Our target is a DUF892 family protein, and the binder is a minibinder.

Target sequence: MSIDTLHELFVHKLRQQYYIEQELVETLDEMAINATNDRMSQGFADHRDETRTQVQRLEEVFDALGERPETQDVPVLDALEEERQTYERQIEDDDLLDMVYLNAGMMTERIEMTAYEGLSMMATELELDDEVHKPLESNYDEEKSAYRELDTLATASEMKSIWDRLTPS

Starting binder sequence: SLEEEIRRVARELRRAERAYKYYARMYDEIENSDDEEHVKWLRRLRSPEELRRLLADKAAQIAALRRQLEELLRRR

A model of the two together, with the target as the first chain:
């Protein structure tokens, strides 16, 4: 199937974001269980719960467009998931695994932020109304906040202690 | 070595205790939250019956790991 118009690309990308949000429920749950840092674990669980509302907002966008809420595969997300699982099999040290989860979370949030920015740009060019823009902006703001929480954690003093333990003096 | 085995068992114990705490929090949310839509969503993720089983399994695992760690530390 070819993509020949901006509208078709927008719907395709919207379906990809719908796939991402649904796949992340299980991923965030797994990372929340396995992360040893309590703030990181709670952050993953909190964002897992936010994803419910984000899926609902995407369904509102589909309704506004008169399009069916369908998923489209995202190969880059599947590859990131496989890479995380490979590290989980290879790493026994809890602090090293926390570094993997931190990085995986931050990478995923950047992918989502970029994707929502793209959707908003296309929505503008297609002259779509607030019933499309507002849900996309709300989801973007939540992803940005989730990224900032992980970034703040990465520089927190307790993570500094972990870095010091992992680096020989 | 004995020290390597102590570190391994201690690590497994910490992981089991963390998983127990996580499942216990989720179980408590399902049983005590007044947000009906949130509870319905969480129940689809993990049922209370599954959570009770996971908690019992982790409690048994924690008890076994604690005994193993105590034995290893006694040998040190």
């Amino acid at each position: 199937m070819s993509i020949d118009t901006l509208h078709e690309l927008f719907v395709h990308k919207l379906r990809q974001q719908y796939y991402i949000e649904q796949e992340l429920v299980e991923t965030l749950d797994e990372m929340a269980i396995n992360a040893t840092n309590d703030r990181m674990s709670q952050g993953f669980a909190d964002h897992r719960d936010e994803t419910r509302t984000q899926v609902q907002r995407l369904e509102e966008v589909f309704d506004a467009l008169g399009e069916r809420p369908e998923t489209q595969d995202v190969p880059v997300l599947d590859a990131l998931e496989e890479e995380r699982q490979t590290y989980e099999r290879q790493i026994e040290d809890d602090d090293l695994l926390d570094m993997v989860y931190l990085n995986a979370g931050m990478m995923t949030e950047r992918i989502e932020m970029t994707a929502y920015e793209g959707l908003s740009m296309m929505a503008t060019e297609l002259e779509l109304d607030d019933e499309v823009h507002k849900p996309l902006e709300s989801n973007y703001d939540e992803e940005k906040s989730a990224y900032r929480e992980l970034d703040t954690l990465a520089t927190a003093s307790e993570m500094k202690s972990i870095w010091d333990r992992l680096t020989p003096s | 070595s004995l020290e390597e085995e102590i570190r391994r068992v201690a690590r497994e114990l910490r992981r089991a205790e963390r998983a127990y705490k996580y499942y216990a929090r989720m179980y408590d949310e399902i049983e005590n939250s007044d947000d009906e839509e949130h509870v319905k969503w969480l129940r689809r993720l993990r049922s209370p019956e599954e959570l009770r089983r996971l908690l019992a399994d982790k409690a048994a695992q924690i008890a076994a790991l604690r005994r193993q760690l105590e034995e290893l530390l006694r040998r040190r």

Nobody has measured binding here: every structure, contact and ranking you will hear about is computed by a structure prediction model.

The first step takes the starting design as the template and makes one replacement, M26Q, in the binder's helix 1. The new design ranks higher, so it becomes the template. In the model, Met26 only grazes Asp29 and Arg48 on the target, and Gln26 keeps just a light touch on Arg48. The contacts hardly account for the gain. Perhaps a polar side chain is simply more at ease than an oily one beside charged neighbors.

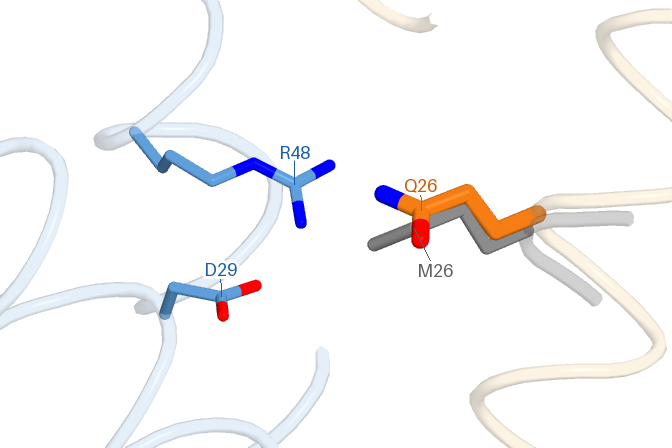
Close-up of M26Q, with the old side chain in gray, the new one in orange, and the target's Asp29 and Arg48 in blue. Dashes in these pictures mark polar contacts in a single prediction; the text goes by what most predictions agree on, which may be fewer bonds.

Next comes R18P, also in helix 1. It ranks lower than the template, which therefore stays in place. Arg18 lies against the target's Thr36 and forms a salt bridge with Asp94. With Pro18, the model no longer settles on a reliable placement for the binder, so there are no new contacts to read. Proline tends to disrupt a helix when it sits in the middle of one, and that probably matters here along with the lost positive charge.

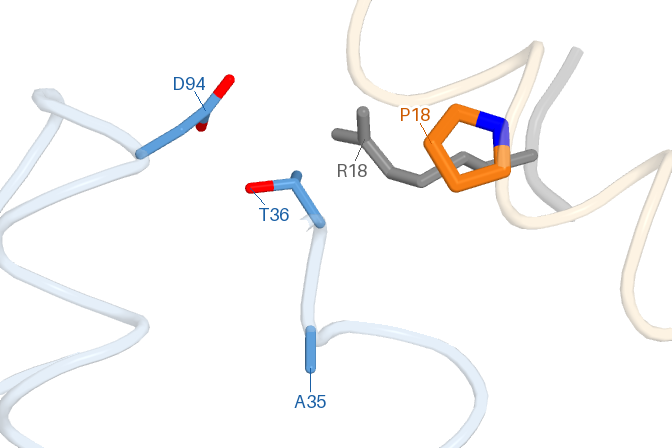
Close-up of R18P, with the target's Ala35, Thr36 and Asp94.

The third step makes two replacements together, Y23F + H38Q, one in helix 1 and one in helix 2. The pair ranks higher than the template and is carried forward. At position 23, the aromatic ring rests on the target's Ile33 both before and after; only the hydroxyl is gone. At position 38, His38 packs against Asp49, whereas Gln38 hydrogen-bonds to it. That new bond may help, but the two replacements are never tested apart, so we cannot say which one earns the gain.

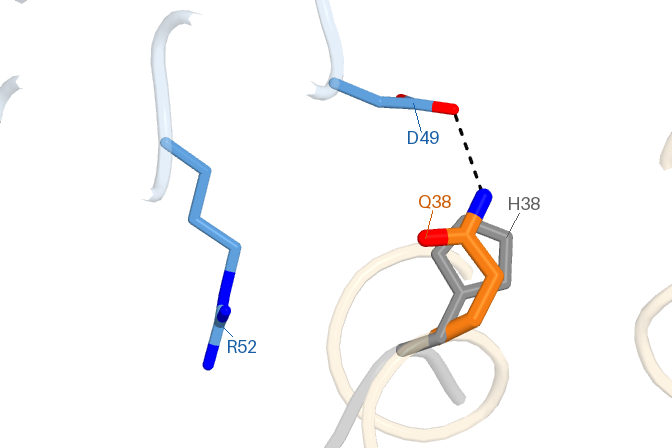
Close-up of H38Q, from the step Y23F + H38Q, with the target's Asp49 and Arg52.

Now to a small residue in helix 1, with A19D. This design ranks far lower, and the template holds. Ala19 makes only slight contact with the target's Ile33. Once Asp19 replaces it, the predicted complex loses any dependable arrangement. A likely reason is that a larger, charged side chain is poorly suited to a spot beside greasy isoleucine.

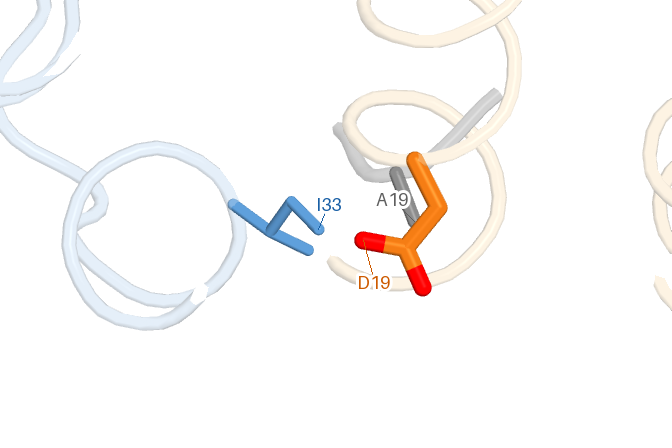
Close-up of A19D, with the target's Ile33.

R46Y moves us to the loop that follows helix 2. It ranks lower than the template, so Arg46 stays. This one is instructive, because the contact list looks healthy. Arg46 forms a salt bridge with the target's Asp29. Tyr46 swaps that for a hydrogen bond and packing against the same residue, and the binder's Gln26 even picks up a hydrogen bond to Arg48. The inference is that pairing opposite charges at Asp29 is worth more to the prediction than these replacements for it.

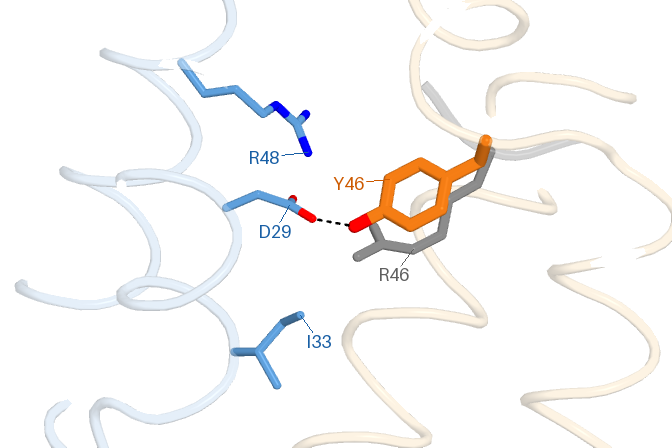
Close-up of R46Y, with the target's Asp29, Ile33 and Arg48.

Back in helix 1, the next replacement is Y22F, which removes a single hydroxyl group. The result ranks higher and becomes the new template. Tyr22 hydrogen-bonds to the target's Asp29 and Arg48 while its ring packs on Ala32 and Ile33. Phe22 gives up both hydrogen bonds and keeps the packing. A count of contacts would not foresee this gain. It may be that a purely nonpolar ring suits the Ala32 and Ile33 surface better.

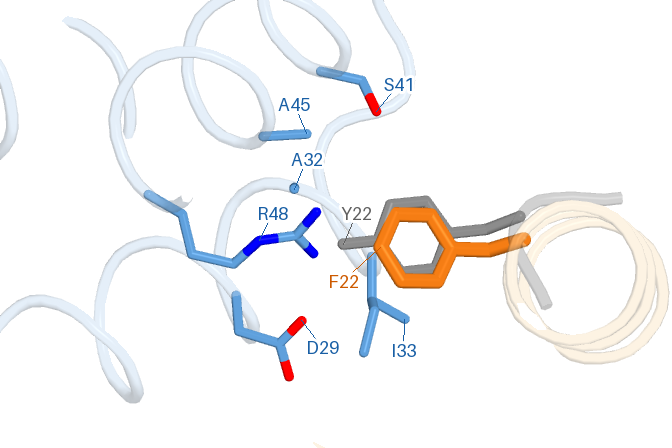
Close-up of Y22F, with the target's Asp29, Ala32, Ile33, Ser41, Ala45 and Arg48.

Position 19 returns with a very different side chain, A19W. It ranks far lower, and the template is kept. In the current template Ala19 has no lasting contact with the target, yet Trp19 leaves the model without a trustworthy pose. Asp and Trp differ greatly in chemistry, but both are larger than alanine. Lack of room is therefore the simplest explanation that covers both.

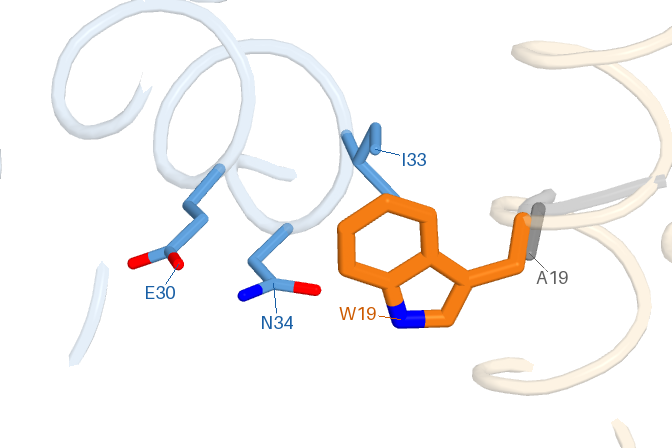
Close-up of A19W, with the variant laid onto the earlier design's pose and the target's Glu30, Ile33 and Asn34.

D34G sits in the loop between the binder's helices 1 and 2. It ranks higher than the template and is carried forward. Neither Asp34 nor Gly34 has a steady contact with the target, so the interface offers no explanation. Glycine is the most flexible residue, and it may let the loop turn more comfortably, but that remains a guess.

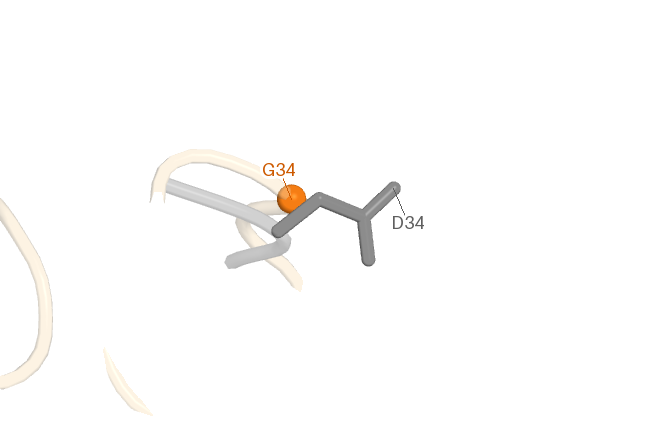
Close-up of D34G, where no target residue is close enough to be drawn.

At the other end of the interface, in helix 1, we try R11H. The design ranks lower, and Arg11 remains in the template. Arg11 does three things at the target's Glu92: its side chain hydrogen-bonds to the backbone, packs on the residue and forms a salt bridge. His11 keeps the first two and loses the salt bridge. Nearby, the binder's Arg14 gains a salt bridge with Asp94, while Arg15 loses its hydrogen bond to the backbone of Glu92. Histidine carries a full positive charge much less reliably than arginine, which plausibly explains the drop.

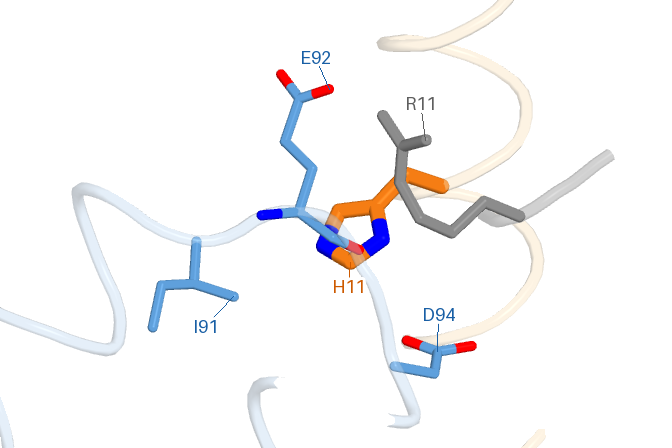
Close-up of R11H, with the target's Ile91, Glu92 and Asp94.

Q68E takes us to helix 3, away from the target. It ranks level with the template, which stays as it is. Gln68 has no steady contact with the target, and neither does Glu68. With nothing nearby to meet the added negative charge, an unchanged ranking is unsurprising.

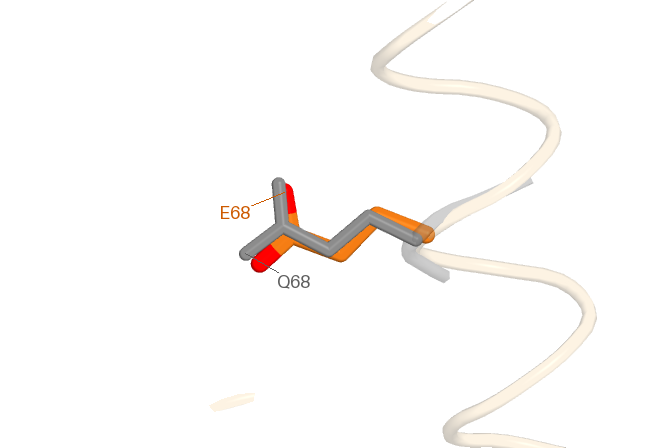
Close-up of Q68E, where no target residue is close enough to be drawn.

In helix 2 we turn to W41I. It ranks far lower, and the template keeps its tryptophan. Trp41 packs on the target's Val25, Asp49 and Arg52, and also hydrogen-bonds to Asp49. Ile41 is still hydrophobic, yet no convincing pose survives the swap. It seems that greasiness alone cannot stand in for the broad aromatic side chain.

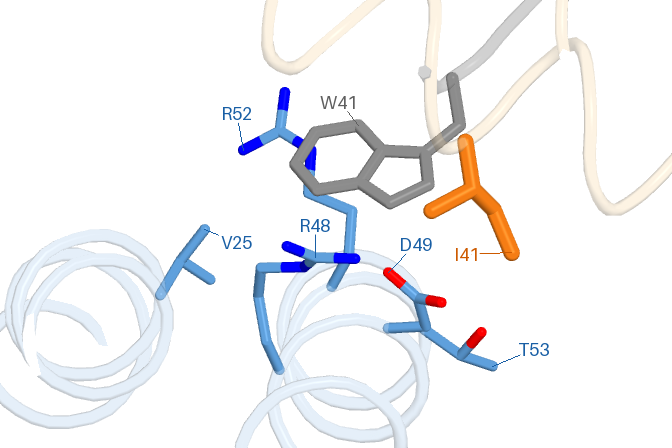
Close-up of W41I, with the target's Val25, Arg48, Asp49, Arg52 and Thr53.

The same position then receives a polar side chain, W41N. This too ranks far lower, and the template is unchanged. Asn41 could in principle form hydrogen bonds, but the prediction again fails to find a stable docking. Taken with isoleucine, this suggests that the size and aromatic surface of tryptophan are what position 41 supplies.

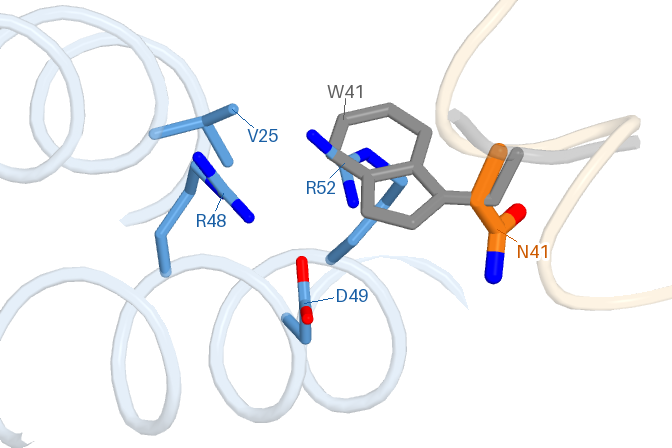
Close-up of W41N, with the target's Val25, Arg48, Asp49 and Arg52.

E37R reverses a charge near the start of helix 2. It ranks lower than the template, so Glu37 stays. Glu37 lightly touches the target's Arg52, while Arg37 lightly touches Gln56 instead. Both contacts are weak, so they explain little. Still, placing a positive charge in the neighborhood of Arg52 is a reasonable suspect.

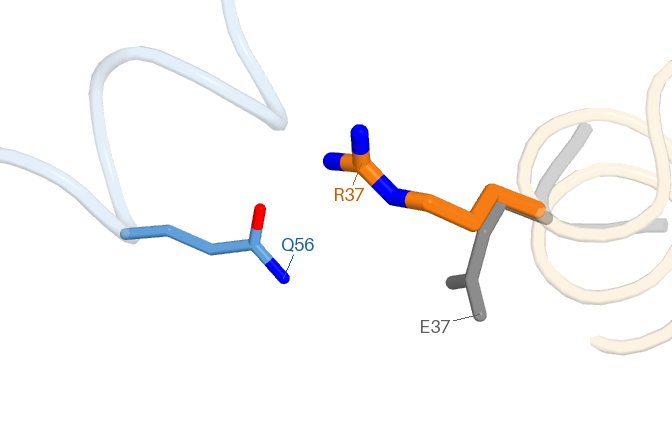
Close-up of E37R, with the target's Gln56.

Helix 1 is next, with R15N. The design ranks far lower, and Arg15 is retained. The side chain of Arg15 hydrogen-bonds to the backbone of the target's Glu92 and forms a salt bridge with Asp94. Asn15 manages only a hydrogen bond to Asp94, and the binder's Arg11 loses its salt bridge with Glu92 as well. Asparagine is shorter and uncharged, so it likely cannot do arginine's work among these acidic residues.

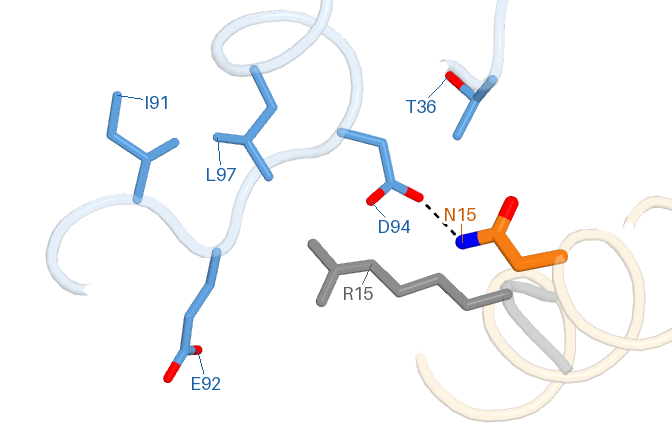
Close-up of R15N, with the target's Thr36, Ile91, Glu92, Asp94 and Leu97.

The next step is R44E, a charge reversal in helix 2. It ranks higher and replaces the template. Arg44 has no steady contact with the target, whereas Glu44 forms a salt bridge with Arg52. The opposite charges offer a natural explanation for the improvement.

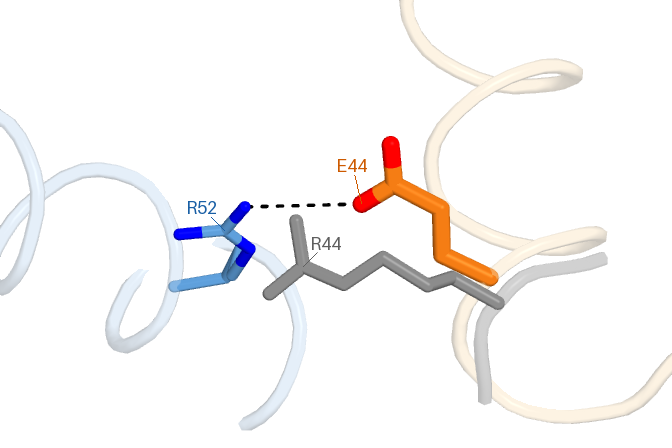
Close-up of R44E, with the target's Arg52.

That is where the run ends, and this last template is its best design. It carries M26Q, Y23F, H38Q, Y22F, D34G and R44E, and it ranks far higher than the starting design.

Best binder sequence: SLEEEIRRVARELRRAERAYKFFARQYDEIENSGDEEQVKWLRELRSPEELRRLLADKAAQIAALRRQLEELLRRR

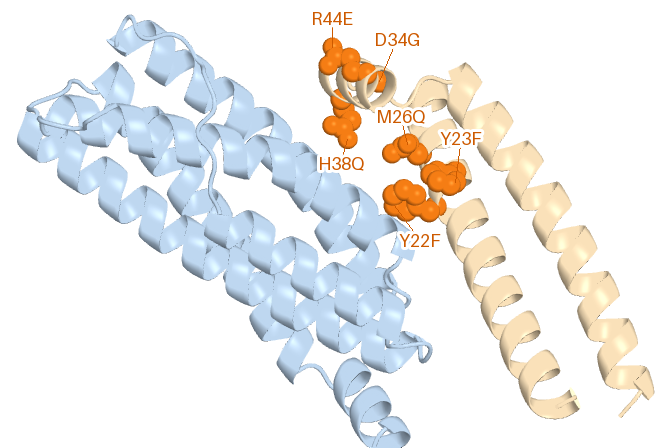
The whole final complex, with the target in pale blue, the binder in pale orange, and the side chains that differ from the start as orange spheres.

So what does this target want from a binder? The predictions favor matching its charges. Near Glu92 and Asp94, positions 11 and 15 call for arginine; histidine at 11 and asparagine at 15 both rank lower. Arg18 belongs to the same stretch, though only proline is tried there, so the lesson is to avoid proline rather than that arginine is essential. Arg46 suits Asp29, and tyrosine is a poorer substitute. Around Arg52, the predictions favor Glu44 and disfavor arginine at 37.

The nonpolar patch at Ala32 and Ile33 favors phenylalanine at 22. Phe23 also packs on Ile33, but it arrived with Gln38, so the merit of each stays open. Position 19 should remain small, since both larger side chains tried there fare badly. Position 41 wants tryptophan, with neither isoleucine nor asparagine able to replace it.

Finally, be wary of counting contacts. Y22F loses hydrogen bonds and ranks higher, R46Y gains contacts and ranks lower, and D34G helps in the predictions without touching the target at all.